# Designing a minibinder against a DUF1493 family protein

The target is a DUF1493 family protein from Pseudomonadota, or possibly one domain of it.

Target sequence: MNSSDLENEVMALIREDTMVPLSDISLRSTLLGDLGVDGDDAWSLFEILREKYGVDLSEFEFRRYFRNEPCVKGPIYLLRKLLYRDEHLAAGKAPVTVSMLVDACASGVWRRGE

Starting 68-residue minibinder: QMMLYILYFLVERIIAETERRIEETEKEGGEEAAARLKELKKDLIHYFRVRKDVLREIKEWEAKVLNQ

Predicted structure:
């Protein structure tokens, strides 16, 4: 599989996860800051990387990059989330870009990076 | 449970209005419109995520009712 095909596959996964049009997704897009991928959606995406692409996630530390969400999301929590778009959602978190996902799939290992 | 359905309808209305404003803003052109478009698209992504969460909670509630 060449790198162009792999990029397309990763972009498609992100499109399905986020509903963001492909034209608005780039290799520089961050999952959390730009695309809103967090919580259970982020867990699901990385599980696909491990299962389908054989990516070694032994160095992957979820909370370094994403926030956990409550297990039960009651109506009050969801209403507050609807009314507030937290522009500081990525504060204190290392960014994960689309290019980092492509690189991990190509190499078979997630590197913590800088 | 009824509050979840009310919330679902609310978020769907907000999504539809945001999509309408994106369409209008795309027709305007220019730097001010481009900046507004960027913020509207961020809002839309956020609303899609809220809708996904609400639907997940509704489906979990419905599954519990059926699994008694």
């Amino acid at each position: 599989m060449n790198s162009s095909d792999l990029e397309n596959e990763v972009m498609a996964l992100i499109r399905e996860d986020t509903m963001v049009p492909l034209s608005d997704i780039s290799l520089r897009s961050t999952l959390l800051g730009d695309l809103g991928v967090d919580g259970d959606d982020a867990w699901s995406l990385f599980e696909i990387l491990r299962e389908k692409y054989g990516v070694d996630l032994s160095e992957f530390e979820f909370r370094r990059y994403f926030r956990n969400e409550p297990c039960v999301k009651g109506p009050i929590y969801l209403l507050r989330k609807l009314l507030y778009r937290d522009e500081h959602l990525a504060a204190g978190k290392a960014p994960v870009t689309v290019s980092m996902l492509v690189d991990a799939c190509a190499s078979g290992v997630w590197r913590r990076g800088e | 449970q009824m509050m979840l359905y009310i919330l679902y309808f609310l978020v769907e209305r907000i999504i539809a209005e945001t999509e309408r404003r994106i369409e209008e803003t795309e027709k305007e052109g220019g730097e001010e419109a481009a900046a507004r478009l960027k913020e509207l698209k961020k809002d839309l992504i956020h609303y899609f995520r809220v809708r996904k969460d609400v639907l997940r909670e509704i489906k979990e509630w419905e599954a519990k009712v059926l699994n008694q």

The target's site combines a hydrophobic helical face (Pro75, Leu78, Leu79, Leu82), basic side chains (Lys73, Lys81, Arg85), and loops around Met19 and Gly36 near the acidic Asp17 and Asp41. Binder helices 1 and 2 cover it.

All structures, and all judgments of whether binding rises, falls or holds, are computed rather than measured. Each trial alters the parent, the best design so far.

## 1. E39D and V50G

Could E39D with V50G give the binder a tighter predicted hold? No, the modelled hold is looser, and the parent stays.

In helix 2, Asp39 keeps the salt bridge to target Arg85. Val50 rests against target Lys81 and Leu82, whereas glycine only grazes Leu82, which also loses binder Leu10 and Ile14. Lost packing and glycine's flexibility are plausible causes.

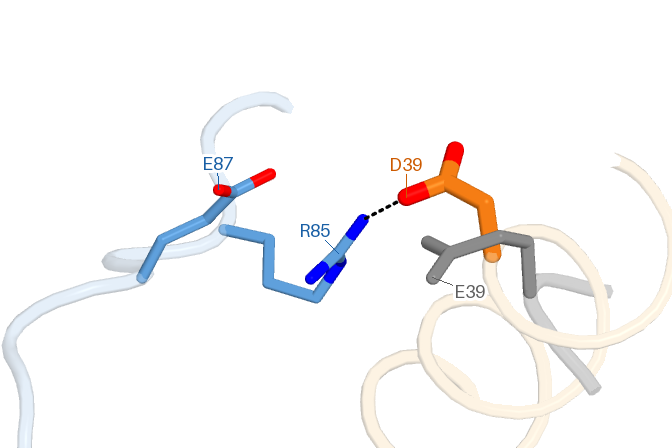
E39D beside target Arg85 and Glu87, with the old side chain gray, the new one orange and target residues blue. Each close-up shows one of several predicted models, with close polar atoms joined by dashes; a bond that most other predictions lack is treated as absent in the text.

## 2. Q1S

Does Q1S tend to improve or spoil predicted binding? It tends to improve it, and Ser1 is carried forward.

The binder's terminal Gln1 has no lasting target contact, while serine brushes target Pro75. Binder Leu7 shifts from target Leu78 to Pro75. These small changes do not clearly explain the gain.

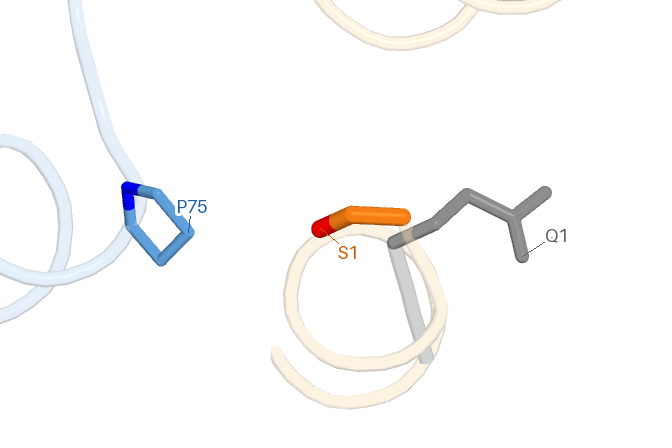
Q1S near target Pro75.

## 3. S1F and K52H

Do S1F and K52H make the modelled binder bind better? No, predicted binding is far worse, and both are dropped.

Phe1 loses the light touch on target Pro75. In helix 2, Lys52 forms salt bridges with target Asp17 and Asp41 and bonds to the Asp17 backbone; histidine offers only a hydrogen bond to Asp41. This acidic patch probably prefers a long, positive side chain, though K52H is not tested alone.

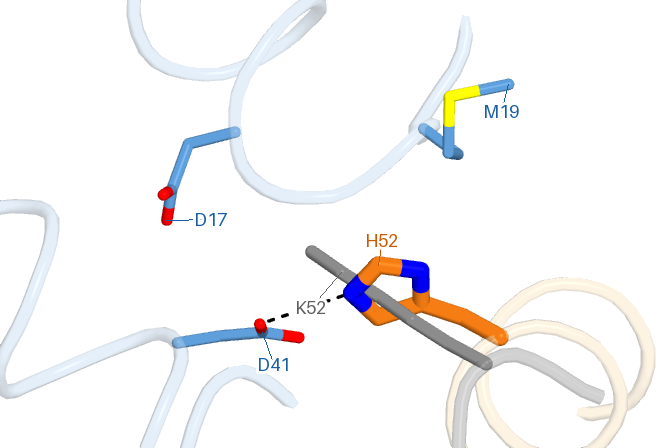
K52H with target Asp17, Met19 and Asp41.

## 4. R49H and E57I

Are R49H and E57I likely to hurt the interaction? Yes, they are predicted to hurt it greatly, so the parent stays.

In helix 2, Arg49 hydrogen-bonds to the backbone of target Gly36 and Asp38 and pairs with Asp41. Histidine stays against that loop, bonding to the Leu35 backbone, but has no salt bridge. Ile57 preserves contact with target Lys73 and Leu78, making arginine's loss the likelier cause.

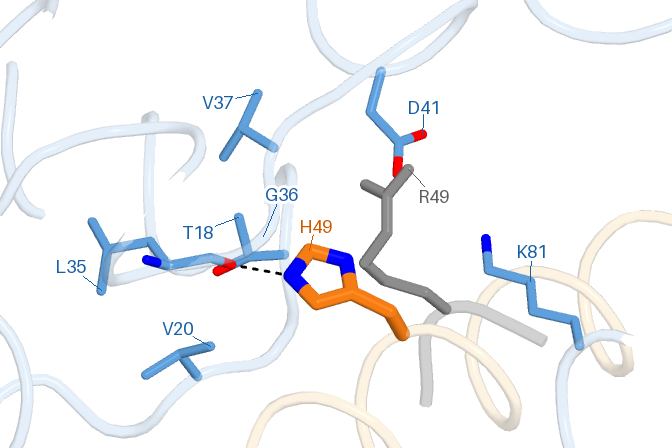
R49H with target Thr18, Leu35, Gly36, Val37 and Asp41.

## 5. E39A and V50A

Could E39A with V50A tighten the predicted hold? No, it is computed to loosen, and neither is kept.

Ala39 gives up the salt bridge to target Arg85. Ala50 still meets target Leu82 but no longer reaches Lys81, which also loses its packing against binder His46. Either shortened side chain could be responsible.

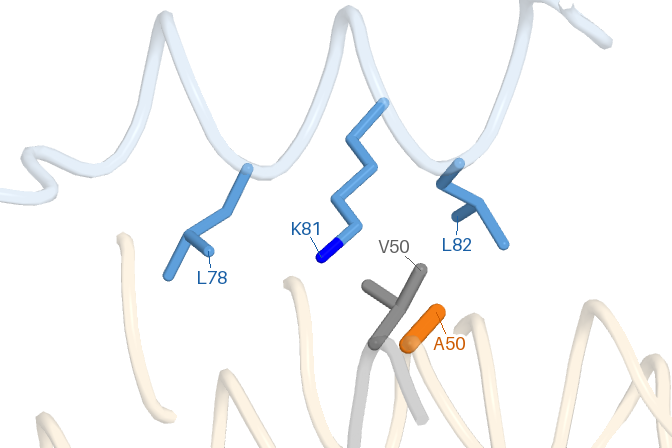
V50A with target Leu78, Lys81 and Leu82.

## 6. I6P and R56K

Do I6P and R56K tend to improve or spoil modelled binding? They tend to improve it, and both join the parent.

Position 6 in helix 1 makes no stable target contact before or after. In helix 2, Lys56 gives up arginine's salt bridges to target Asp40 and Asp41 but escapes the like charge of Lys73. Binder Leu7 regains target Leu78, and binder Arg49 bonds to the target's Leu35 backbone. These mixed changes leave the gain unexplained, especially as proline usually strains helices.

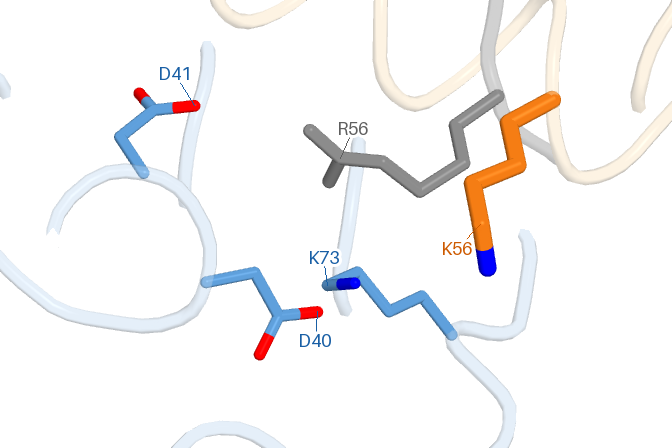
R56K with target Asp40, Asp41 and Lys73.

## 7. E39D and D43K

Do E39D and D43K raise predicted binding? No, it falls, and the parent stays.

Both original helix 2 acids pair with target Arg85. Asp39 still does, but Lys43 hardly reaches it. Replacing an acid with a positive charge near arginine is the likely cost.

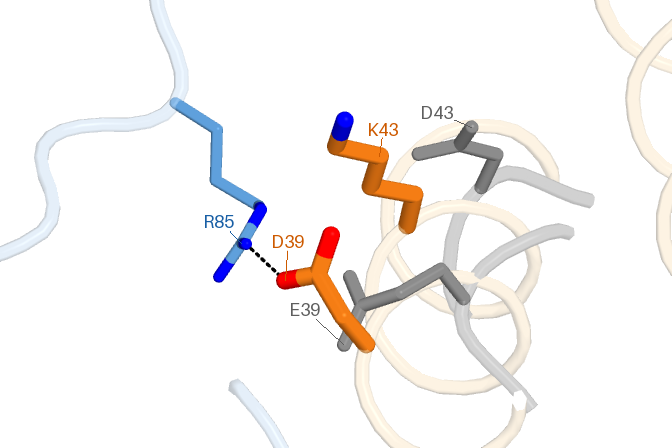
E39D and D43K beside target Arg85.

## 8. Y47L and V54I

Are Y47L and V54I expected to hurt the interaction? Yes, the prediction worsens, and both are dropped.

In helix 2, Tyr47 lies against target Leu82, which leucine only skims. Ile54 retains valine's contact with target Leu78. Binder Leu7 and Leu10 lose target Leu79 and Leu82 respectively, suggesting that one or both substitutions disturb the helices' shared fit.

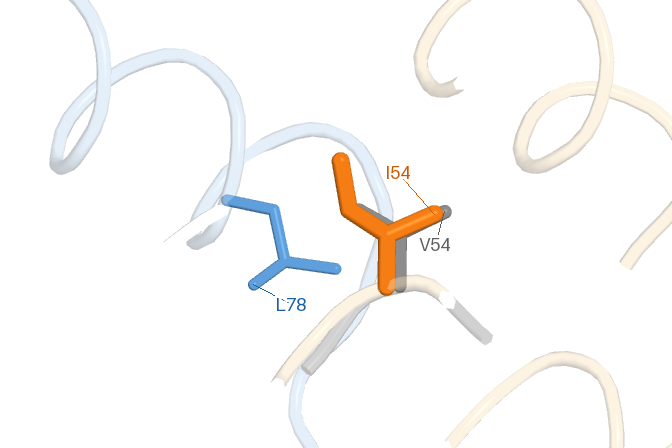
V54I beside target Leu78.

## 9. L10Y and F48P

Could L10Y with F48P give a tighter modelled hold? No, a looser one is predicted, so the parent stays.

In helix 1, Tyr10 meets target Leu82 as leucine does. Pro48 loses phenylalanine's contact with target Met19 and may distort helix 2, where neighbouring Arg49 loses its bond to the target's Leu35 backbone.

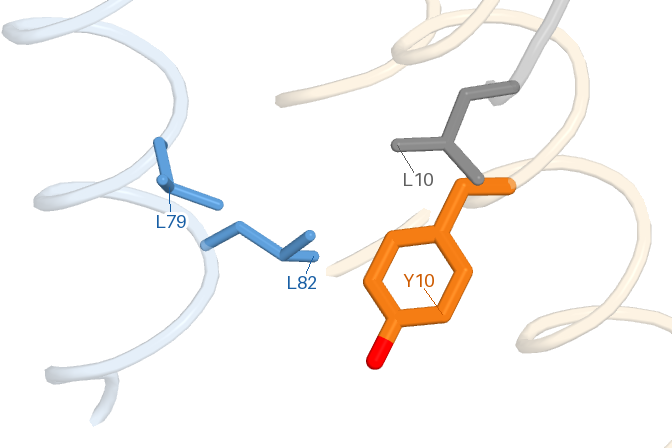
L10Y with target Leu79 and Leu82.

## 10. I14V and H46E

Do I14V and H46E improve or spoil computed binding? They are predicted to spoil it badly, and neither is kept.

Val14 in helix 1 still touches target Leu82. His46 in helix 2 nestles against target Lys81 and Arg85 and hydrogen-bonds to the Lys81 backbone, while glutamate scarcely contacts Lys81. Histidine's shape and ability to donate a hydrogen bond may matter more here than complementary charge.

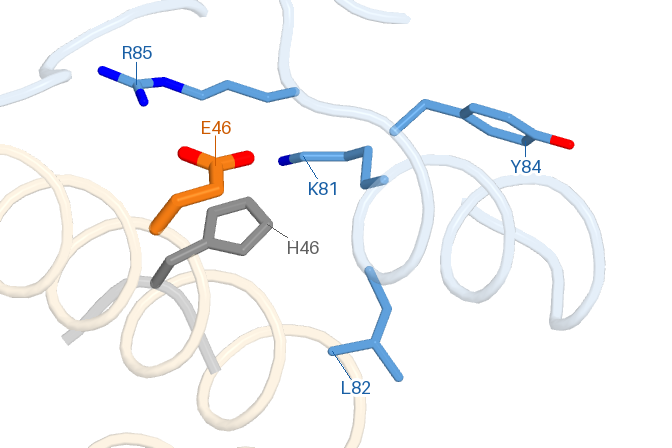
H46E with target Lys81, Leu82, Tyr84 and Arg85.

## 11. L7V and F48L

Do L7V and F48L make predicted binding better? No, it stays about the same, and the parent remains.

In helix 1, Val7 trades leucine's contacts with target Leu78 and Leu79 for Pro75. Leu48 takes over phenylalanine's contact with target Met19. Both positions remain hydrophobic, which may explain the tolerance.

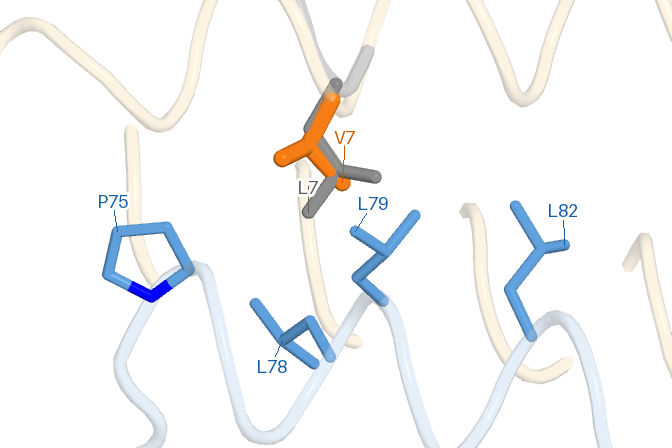
L7V with target Pro75, Leu78, Leu79 and Leu82.

## 12. L7E and E57S

Are L7E and E57S likely to hurt the interaction? Yes, a large loss is predicted, and both are dropped.

Glu7 moves to target Pro75 as valine does, but brings charge to a hydrophobic face. Ser57 loses glutamate's hydrogen bond to the target's Lys73 backbone. Binder Asp53 gains a salt bridge to target Lys73 but loses packing there and at Leu78. Either substitution could contribute.

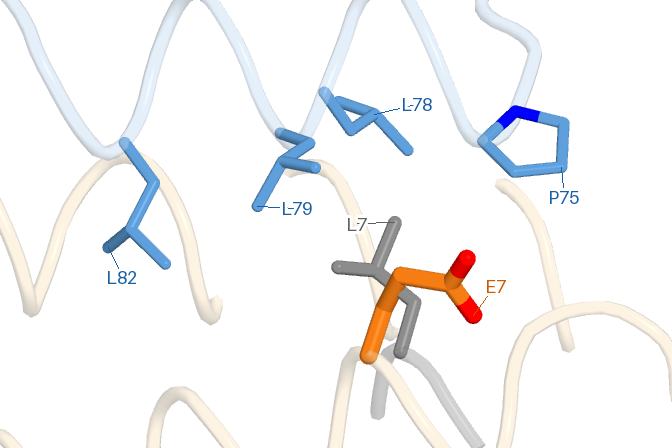
L7E with target Pro75, Leu78, Leu79 and Leu82.

## 13. E19K and E26K

Could E19K with E26K tighten the modelled hold? Yes, a tighter hold is predicted, and both are carried forward.

Neither helix 1 position steadily contacts the target, before or after. Binder Ile45 leaves target Met19 and gains Asp24 and Leu35, while binder Phe48 moves from target Met19 to Val20. A more positive binder may suit the target's acids, but direct contacts cannot explain the gain.

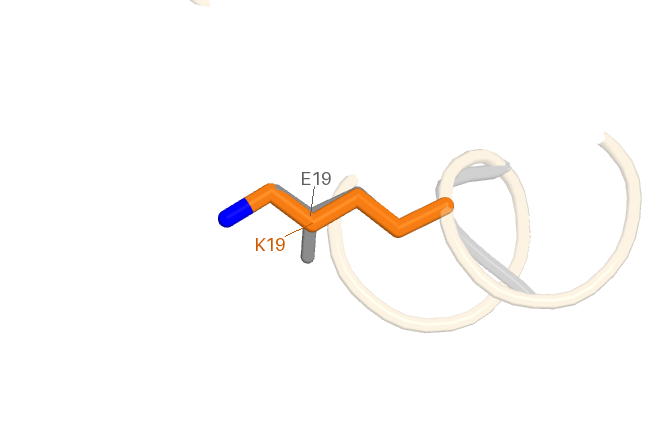
E19K, with the old binder laid onto the new pose and no target residue close enough to draw.

## 14. V50A and K56S

Do V50A and K56S tend to improve or spoil predicted binding? They tend to spoil it, so the parent stays.

Ser56 loses only a glancing contact with target Cys71. Ala50 again falls short of target Lys81, and binder Asp53 slips off target Leu78. Every trial shrinking Val50 fares worse, suggesting its bulk matters, although none isolates it.

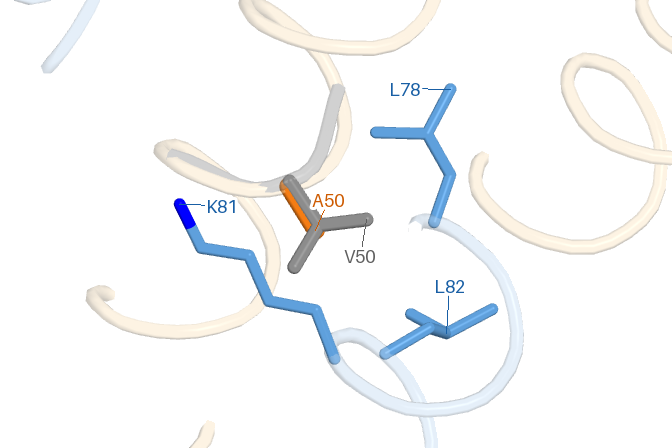
V50A with target Leu78, Lys81 and Leu82.

## 15. K42P and R49Q

Do K42P and R49Q raise computed binding? No, it drops sharply, and neither is kept.

Pro42 loses most of lysine's contact with target Arg85 and may bend helix 2. Gln49 keeps the backbone bond to target Thr18 but loses those to Leu35 and Gly36, along with the Asp41 salt bridge. As with histidine, arginine's reach and charge seem hard to replace.

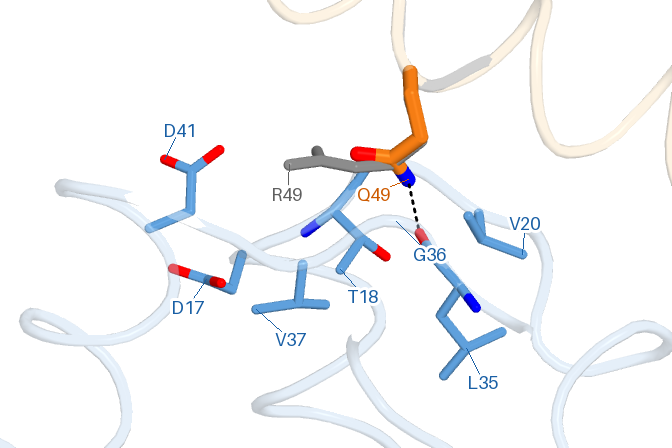
R49Q with target Thr18, Val20, Leu35, Gly36 and Asp41.

## 16. F48E

Is F48E likely to hurt the interaction? Yes, predicted binding weakens, and the parent stays.

Phe48 covers target Val20 and Pro21, whereas glutamate merely brushes Met19. Binder Ile45 and Arg49 also lose packing against target Leu35. This lone substitution suggests that the loop prefers a hydrophobic partner.

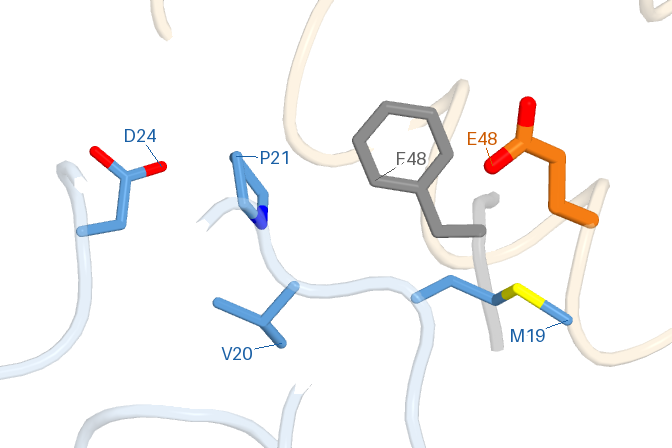
F48E with target Met19, Val20, Pro21 and Asp24.

## 17. M3L and D53N

Could M3L with D53N give a tighter predicted hold? No, the modelled hold is far looser, and both are dropped.

Leu3 in helix 1 preserves contact with target Pro75. Asp53 in helix 2 forms salt bridges with target Lys73 and Lys81, but neutral asparagine only grazes Leu78 and Lys81. Since aspartate and asparagine are similar in size, lost charge is the likely cause.

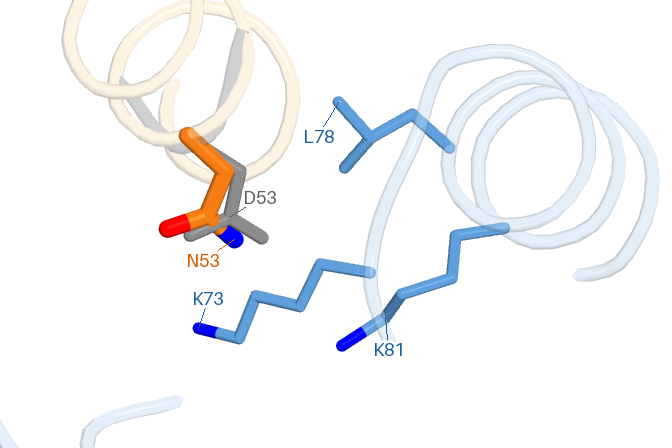
D53N with target Lys73, Leu78 and Lys81.

## 18. V11T and Y47F

Do V11T and Y47F improve or spoil predicted binding? They seem to do neither, and the parent remains.

Thr11 in helix 1 and Phe47 in helix 2 both maintain contact with target Leu82. Threonine resembles valine in shape and phenylalanine retains the ring, so tyrosine's hydroxyl appears dispensable.

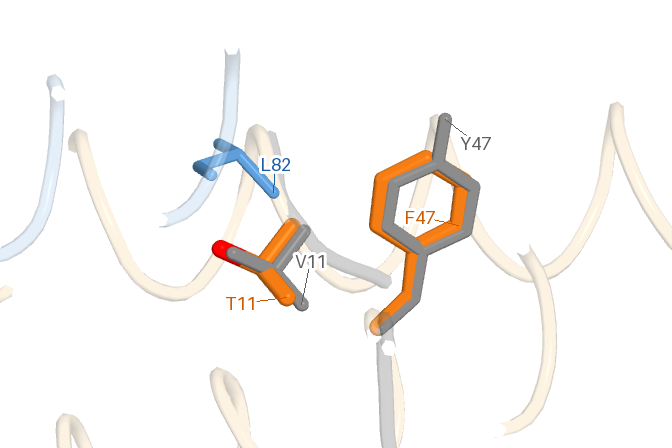
V11T and Y47F beside target Leu82.

## What this target wants

The best design carries Q1S, I6P, E19K, E26K and R56K and is predicted to bind far better than the start, with a confidently modelled interface.

Final sequence: SMMLYPLYFLVERIIAETKRRIEETKKEGGEEAAARLKELKKDLIHYFRVRKDVLKEIKEWEAKVLNQ

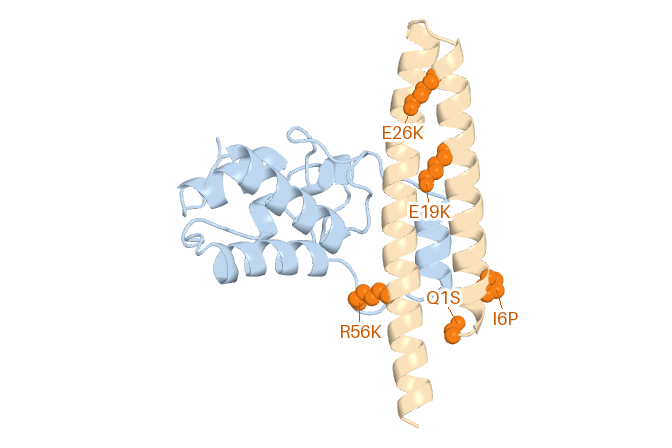
The final complex, with the target pale blue, the binder pale orange and side chains that differ from the start as orange spheres.

The gains arise at the edge of the interface or away from it. Within it, the predictions favor keeping helix 2's polar residues, though most evidence comes from paired substitutions. Binder Arg49 and Lys52 supply long, positive side chains for target Asp41 and nearby backbone. Binder Asp53 supplies an acid for target Lys73 and Lys81, as binder Asp43 does for target Arg85. Binder His46 bonds to the target's Lys81 backbone.

They also favor hydrophobic side chains at binder positions 7 and 48, an aromatic ring at 47 and valine's bulk at 50. They disfavor acids at 7, 46 or 48, lysine at 43, loss of charge at 49, 52 or 53, and proline at 42 or 48.